# Fitting a nanobody to the arginine repressor

The starting design is a 112-residue nanobody set against the arginine repressor of the Enterobacter cloacae complex, possibly just one domain of it. All structures and outcomes here are computed, with effects on binding judged by a model and never measured.

Target sequence: MNPQLRPAPDAARTVSEMVVSVEHNSEFILIHTVAGYGRAVARILDYHQLPEILGVVAGSSIVWVAPRVVKRTALVHKQINYFTQNALIFTKNRLH

Starting nanobody: EVQLVESGGGLVQAGGSLRLSCVASGITLSDSFNAWYRQPPGNERDWVATILNDNTLYADSVKGRFTVSRDNAKNTLYLQMNSLEPEDTATYYCWDGRYRIWGQGTLVTVSS

Folding the sequences together gives this model.
């Protein structure tokens, strides 16, 4: 296990705790989430907005991601994997 | 006013080094997703490197040669570029994900 992926108590937990897998087919990316966390993952992704993402659609346990440039889908997949492993879950810290 | 200002670009011989700076004003970089992009002449803007929570990720073409870092005390993002190649010639832009803003860019020209 990568020590950087092992979250500290509550304030340092990462999006990866809500993610089952991140896949692509060279045209779009699918994020499979823990049941019920699709919209939560999509909101966090939207908060950080990666320039290479055209848009996202969330279901209850899936997030569909459209790359801005289809030929760069593999790059966007790499960036999303990096994002899920490093972006913090901060819903408790942003209850305003 | 919120802005990012890049500097440090210039003309350098192949094999040389440059250090780019991106100074933020009106925002604090320390809790932001920050990245460097570059736009080669006549081409689209390409991703170079990202830093989030002190973790870094690099495009394959620059891995091992470029290093992204952030100095929170100076509110500045850096890109150390070593072993430069003519293919690294581009205008380099910094980006902040929280505020979704770009800098103006700084031109790097690598001559053979």
């Amino acid at each position: 296990m990568n020590p950087q992926l092992r979250p500290a108590p509550d304030a340092a937990r990462t999006v990866s705790e809500m993610v089952v897998s991140v896949e692509h087919n060279s045209e779009f990316i699918l994020i499979h989430t823990v049941a019920g966390y699709g919209r939560a993952v999509a909101r966090i992704l939207d908060y950080h907005q990666l320039p290479e993402i055209l848009g996202v659609v969330a279901g209850s346990s899936i997030v569909w991601v459209a790359p801005r440039v289809v030929k760069r889908t593999a790059l966007v997949h790499k960036q999303i994997n990096y994002f899920t492993q490093n972006a913090l879950i901060f819903t408790k810290n942003r209850l305003h | 006013e919120v802005q990012l200002v890049e500097s440090g670009g210039g003309l350098v011989q192949a094999g040389g080094s440059l250090r780019l700076s991106c100074v933020a004003s009106g925002i604090t970089l320390s809790d932001s997703f920050n990245a460097w992009y570059r736009q080669p002449p006549g081409n689209e803007r390409d991703w170079v490197a990202t830093i989030l929570n002190d973790n870094t990720l690099y495009a394959d073409s620059v891995k091992g040669r470029f290093t992204v870092s952030r100095d929170n005390a100076k509110n500045t993002l850096y890109l150390q570029m070593n072993s430069l190649e003519p293919e690294d010639t581009a205008t380099y832009y910094c980006w902040d994900g929280r505020y979704r803003i770009w800098g103006q860019g700084t031109l790097v020209t690598v001559s053979s």

Residues are numbered sequentially along each chain, with no antibody numbering scheme. The binder's CDR2 loop lies along a target helix: Thr50, Leu52 and Leu57 gather around the target's Tyr82, while Asn53 and Asn55 hydrogen-bond to its Asn86.

Phe33 in CDR1 and Trp95, Arg98 and Arg100 in CDR3 cover the target's stretch from Tyr47 to Pro51. The framework joins in too. Its Tyr37 and Trp102 rest on the target's Pro51 and its Trp47 on Leu75, while its Glu44 and Asp46 form salt bridges with Arg72, and its Asp60 with Lys78.

Each step makes substitutions in the running best, initially this design, and is compared with it.

## Step 1

What happens when F33A, N53L, A59G and R100N are made together?

The variant is a poorer predicted binder, and the starting design remains the running best. The model cannot place it reliably, so only the old contacts offer clues. Alanine removes the ring that lay against the target's Leu50, leucine lacks the polar side chain of Asn53, which bonded to the target's Asn86 backbone, and asparagine is shorter than the arginine that reached Gln49. Ala59 had no consistent contact. Any of the substitutions could contribute.

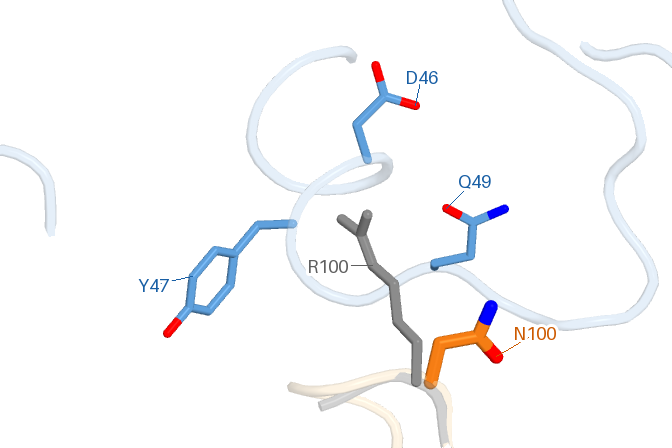
R100N near the target's Asp46, Tyr47 and Gln49, with the variant laid onto the earlier pose, the old side chain gray, the new one orange and target residues blue. Throughout, dashed lines are the polar contacts of just the one model drawn; only those that persist from model to model count as bonds in the text.

## Step 2

How does the combination of F33Y, Y58S, G97N and R100K fare?

It scores below the starting design and is dropped. Again no trustworthy pose emerges. Tyrosine adds a hydroxyl to a ring that sat against the target's nonpolar Leu50, and asparagine adds a side chain where Gly97 skimmed Tyr47, His48 and Gln49. Serine removes the ring at 58, whose bond to the target's Lys78 involved the backbone, and lysine keeps the charge at 100 with a different tip. Their effects cannot be separated.

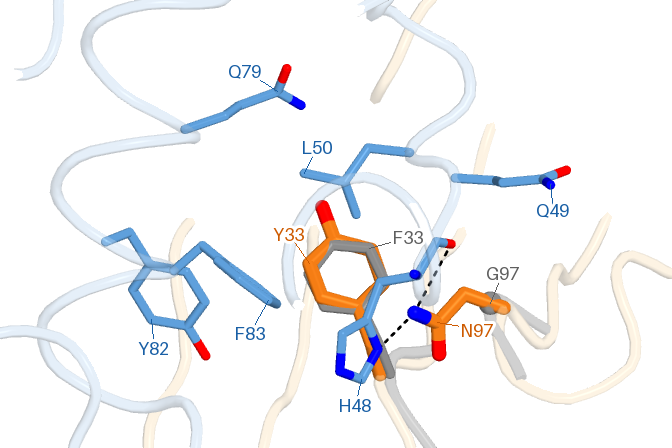
F33Y and G97N, with target residues including His48, Gln49, Leu50 and Tyr82.

## Step 3

What does D54G, in CDR2, do on its own?

It is predicted to boost binding, and the variant becomes the running best. Neither aspartate nor glycine at 54 keeps contact with the target, but the neighboring Asn53 now rests against the target's Leu88. Glycine allows backbone angles that other residues find costly, so it may let the loop settle more comfortably. Removing a negative charge could also matter.

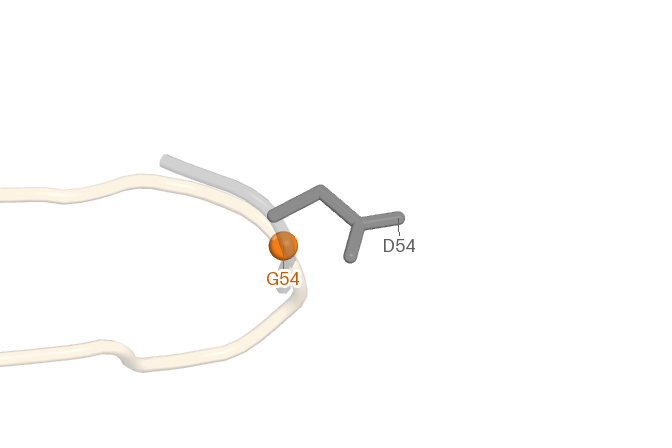
D54G, with no target residue near enough to be drawn.

## Step 4

What follows from T56P, two positions along the same loop?

Predicted binding is stronger, so Pro56 joins Gly54 in the running best. Threonine and proline both only graze the target's Tyr82, and the contacts do not explain the gain. One possibility is that proline, whose ring restricts the backbone, steadies CDR2 in a shape that suits the target helix.

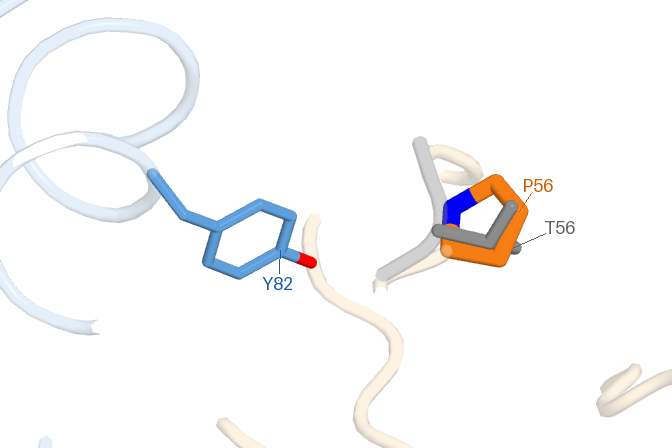
T56P beside the target's Tyr82.

## Step 5

How does CDR2 respond to T50V, N55D, L57A and Y58F together?

The set is predicted to diminish binding and is not kept. Val50 still meets the target's Tyr82, and Phe58 retains the backbone bond to Lys78. Asp55, however, loses asparagine's hydrogen bond and packing with the target's Asn86, and the short Ala57 no longer reaches Lys78. The binder's Leu52 and Asn53 also lose packing.

New contacts, from the binder's Trp47 to Lys78 and from its Arg100 to the target's Asp46 backbone, apparently do not compensate. A looser hold on the helix is a plausible cause, though no single substitution can be blamed.

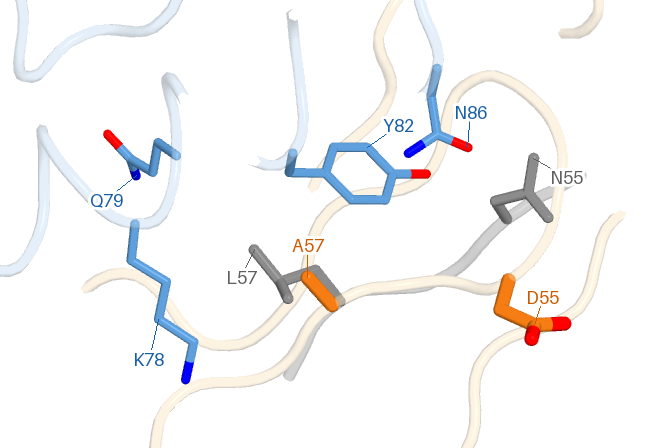
N55D and L57A with the target's Lys78, Gln79, Tyr82 and Asn86.

## Step 6

What is the effect of L52W, a larger side chain in CDR2?

This variant scores below the running best, which keeps Leu52. Tryptophan preserves leucine's contacts with the target's Tyr82, Asn86 and Ala87 and extends to His48 and Phe83, while the binder's Arg100 gains a bond to the Tyr47 backbone.

There are costs elsewhere: the binder's Asn53 leaves Leu88, its Asn55 stops packing against Asn86, and its Trp95 loses a hydrogen bond to the Gln49 backbone. In these surroundings, the large ring seems to fit at its neighbors' expense.

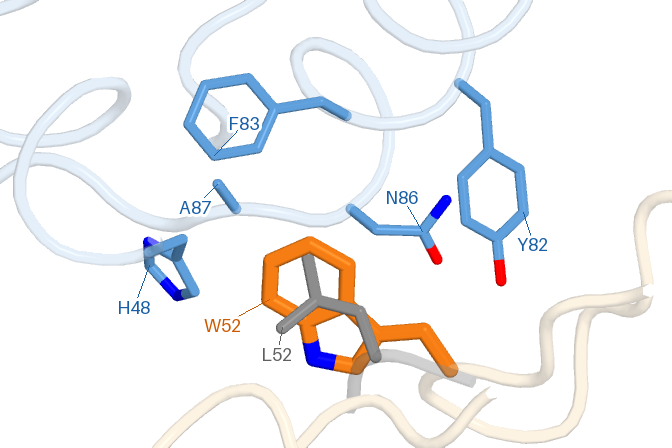
L52W among the target's His48, Tyr82, Phe83, Asn86 and Ala87.

## Step 7

What comes of G97L in CDR3?

Predicted binding is far weaker, and Gly97 stays. The glycine passes lightly over the target's Tyr47, His48 and Gln49, whereas the leucine variant has no dependable pose. There may be no room for a side chain here, or the loop may need glycine's backbone freedom. Either reading fits step 2, which included asparagine at this position.

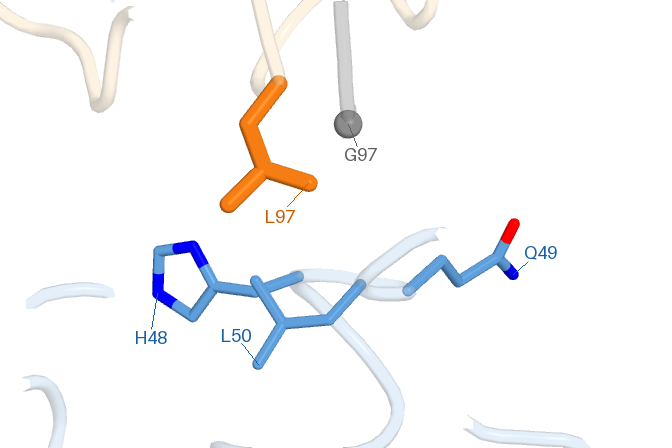
G97L next to the target's His48, Gln49 and Leu50.

## Step 8

What does Y58Q do at the end of CDR2?

Predicted binding is about the same, and the running best is unchanged. Tyr58 makes a backbone hydrogen bond with the target's Lys78, which Gln58 only brushes. The binder's Asn53 also loses its bond to the Asn86 backbone. Neither the ring nor these bonds appear essential in this design.

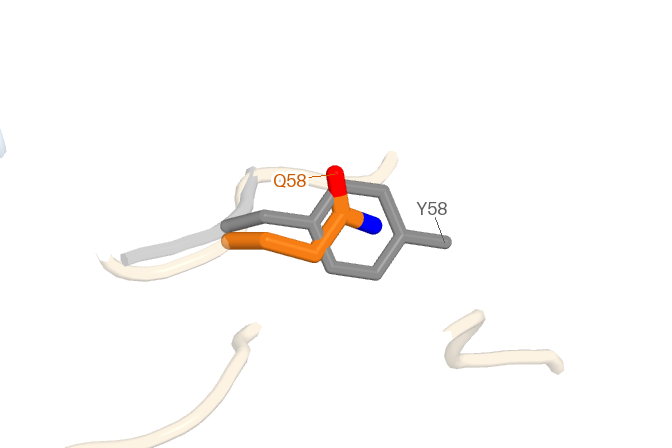
Y58Q, with no target residue within drawing range.

## Step 9

How do D31E, N53T, N55Y and G97L perform as a set?

They give a much poorer predicted binder, which is discarded. No reliable arrangement is found. Asp31 had only slight contact with the target's Tyr47, but the substitutions at 53 and 55 remove the asparagines that bonded to its Asn86. Since G97L alone caused a large drop, it could account for this one, leaving little to conclude about the others.

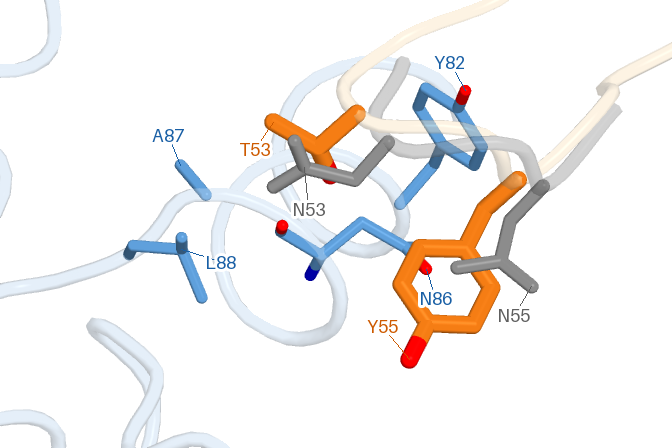
N55Y and N53T, laid onto the earlier pose, with the target's Tyr82, Asn86, Ala87 and Leu88.

## Step 10

Where do D31E, L52S, L57G and R100G leave the design?

It scores far below the running best and is set aside. Ser52 keeps the backbone bond to the target's Tyr82 but loses leucine's packing against Tyr82, Asn86 and Ala87. Gly57 gives up Lys78 and scarcely meets Tyr82, and Gly100 loses arginine's hydrogen bond and packing with Gln49. Glu31 grazes the target's Arg94 instead of Tyr47.

The binder's Phe33 trades Leu50 for the surface Leu52 used to cover, and Asn53 and Trp95 lose contacts too. Stripping side chains from both target patches probably costs too much buried surface.

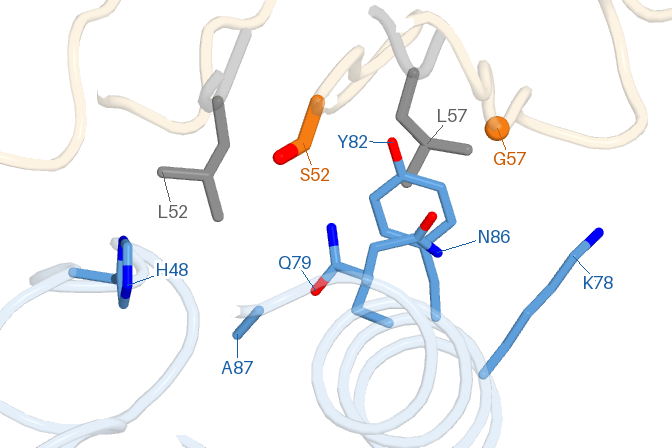
L52S and L57G, with target residues including Lys78, Tyr82, Asn86 and Ala87.

## Step 11

What results from combining F33Y, I51F, L52P and N55L?

The combination is predicted to diminish binding greatly and is not carried forward. The pose is uncertain, so explanations are tentative. Proline could distort the backbone where Leu52 bonded to the target's Tyr82, and leucine cannot supply Asn55's side-chain bond to Asn86. Tyrosine adds polarity beside the target's His48 and Leu50, while phenylalanine adds bulk where Ile51 only skirted Tyr82.

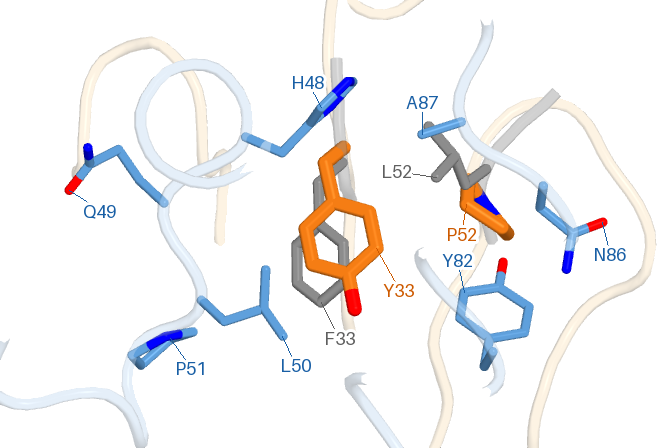
F33Y and L52P, laid onto the earlier pose, with target residues including His48, Leu50, Tyr82 and Asn86.

## Step 12

What happens with L57R alone, in CDR2?

Predicted binding is much weaker, so Leu57 is retained. Leucine lies against the target's Lys78 and Tyr82, where the lysine's hydrocarbon stem and the tyrosine's ring offer a nonpolar surface. The arginine variant cannot be positioned with confidence. A long, positive side chain beside a lysine is a likely mismatch, and the setbacks in sets containing Ala57 or Gly57 are also consistent with a preference for leucine's size and character.

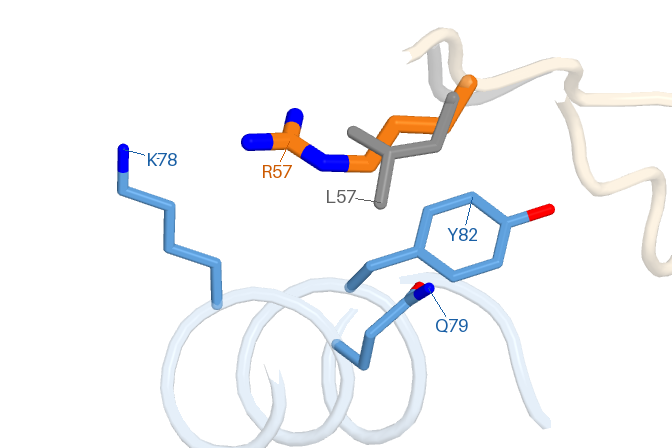
L57R with the target's Lys78, Gln79 and Tyr82.

## Step 13

How does F33L, in CDR1, compare?

It is a better predicted binder and becomes the running best, alongside Gly54 and Pro56. Leucine touches the target's His48 and Leu50 just as phenylalanine did, so the contacts alone do not account for the improvement. A smaller, more adaptable hydrophobic side chain may fit more snugly. Alanine and tyrosine appeared here only in mixed sets that scored lower, which is compatible with that idea without proving it.

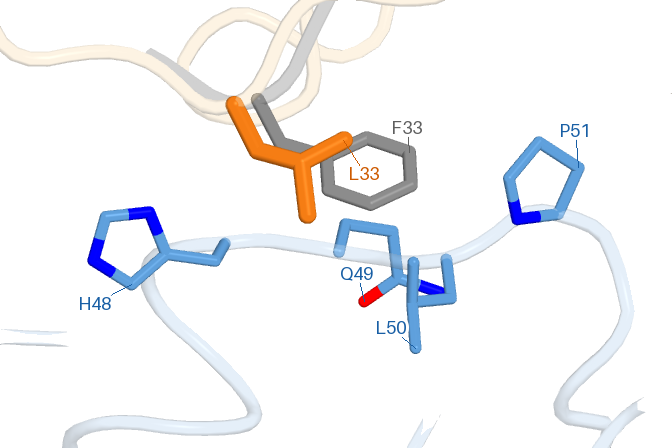
F33L against the target's His48, Gln49, Leu50 and Pro51.

## Step 14

What do D31N, N34T, L52W and R98T do together?

The variant scores above the running best and replaces it, with all these substitutions carried forward. Trp52 again adds the target's His48 and Phe83 to leucine's contacts. Thr98 makes a backbone hydrogen bond with Tyr47, replacing arginine's bond and packing there. Asn31 gives up a light touch on Tyr47 and His48, and position 34 stays clear of the target.

Around them, the binder's Gly97 gains a backbone bond to His48, its Arg100 reaches Tyr47, and its Trp95 picks up Leu50 as Leu33 leaves it. As in step 6, Asn55 loses packing and Trp95 loses its Gln49 bond.

L52W alone scored lower in that step, so context appears to matter. Leu33 may leave more room for the ring, or the accompanying substitutions may supply the gain. No variant separates these possibilities.

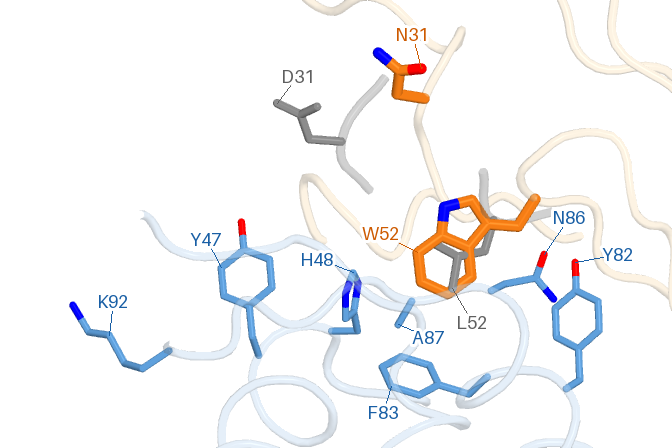
L52W and D31N, with target residues including Tyr47, His48, Tyr82, Phe83 and Asn86.

## Step 15

What is the result of R100F in CDR3?

It is a far poorer predicted binder, and Arg100 stays. Phenylalanine meets the same target residues, Tyr47, His48 and Gln49, but the binder's Thr98 loses its backbone bond to Tyr47. A rigid ring may disturb the loop, and it lacks arginine's charge and hydrogen-bonding ability beside this fairly polar patch. Touching the same residues is evidently not enough.

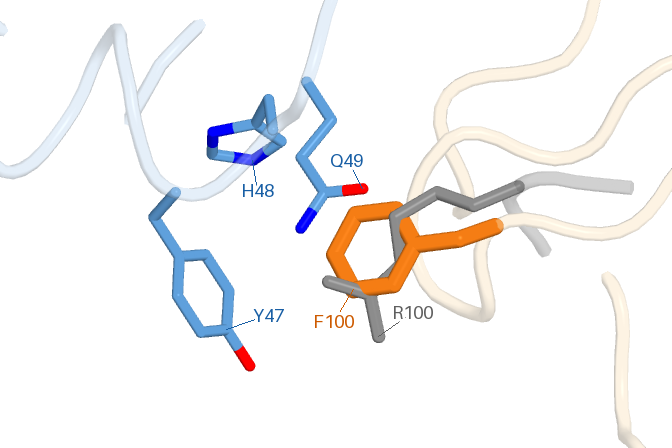
R100F with the target's Tyr47, His48 and Gln49.

## Step 16

What does T98D do in the same loop?

Predicted binding is essentially unchanged, and the running best keeps Thr98. Both residues make the backbone hydrogen bond with the target's Tyr47. Such a bond need not depend on the side chain, which may explain why the added negative charge is tolerated.

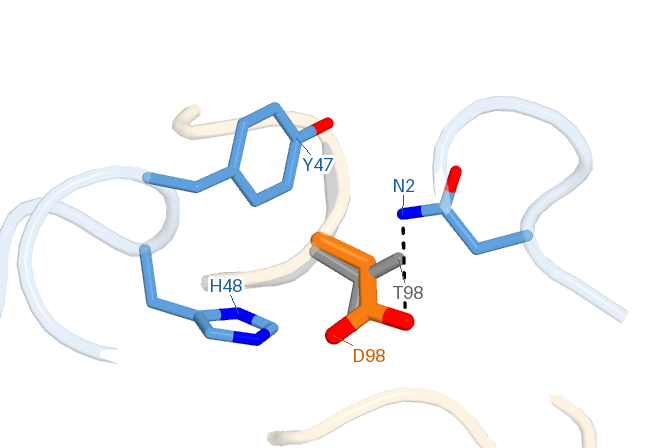
T98D near the target's Asn2, Tyr47 and His48.

## Step 17

How does Y58T fare in CDR2?

It scores level with the running best, so Tyr58 remains. Threonine preserves the backbone bond to the target's Lys78. Together with the neutral result for glutamine, this suggests that the side chain at 58 contributes little.

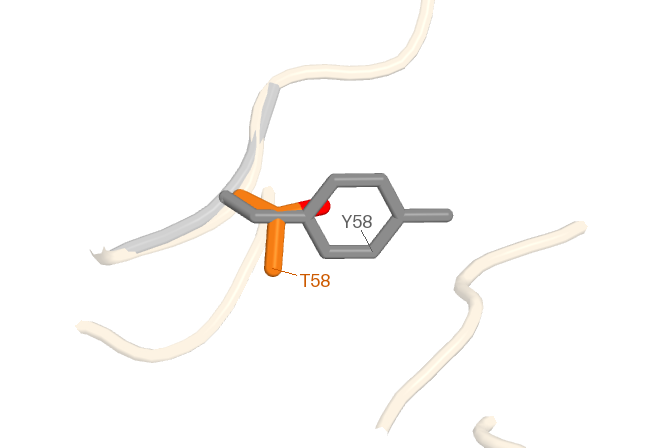
Y58T, with no target residue close enough to appear.

## The final design and what the target favors

The best design overall comes from step 14 and carries D31N, F33L, N34T, L52W, D54G, T56P and R98T. It is a far better predicted binder than the start, and its interface is modelled with confidence.

Final nanobody: EVQLVESGGGLVQAGGSLRLSCVASGITLSNSLTAWYRQPPGNERDWVATIWNGNPLYADSVKGRFTVSRDNAKNTLYLQMNSLEPEDTATYYCWDGTYRIWGQGTLVTVSS

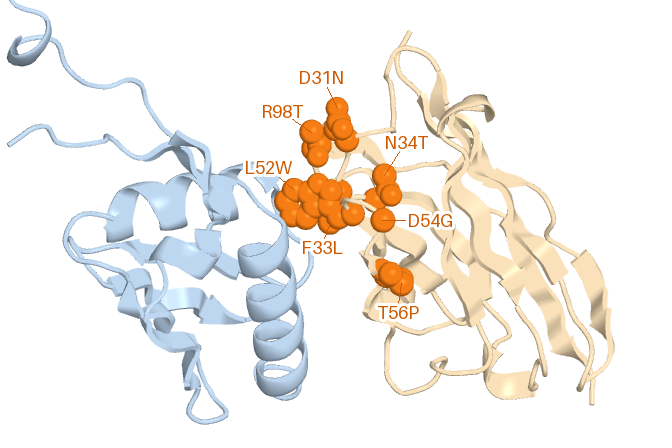
The whole final complex, with the target pale blue, the binder pale orange and side chains that differ from the start as orange spheres.

Along the target's helix from Lys78 to Asn86, the predictions favor hydrophobic cover with polar edges. The binder's Leu57 and a substantial nonpolar residue at 52 surround Tyr82, with tryptophan at 52 favored only in the final context. Asn53 and Asn55 offer hydrogen bonds to Asn86, while Gly54 and Pro56 seem to help through loop shape.

At the target's Tyr47 to Pro51, they favor leucine at binder position 33, glycine at 97 and arginine at 100, with Trp95 covering Leu50 and Pro51. Positions 58 and 98 tolerate the polar replacements tried singly. The framework's aromatic contacts with Pro51 and Leu75 and its aspartate salt bridges to Arg72 and Lys78 persist, though no step tests them.

The clearest things to avoid, by these predictions, are arginine at 57, leucine at 97 and phenylalanine at 100, along with shrinking several interface side chains at once.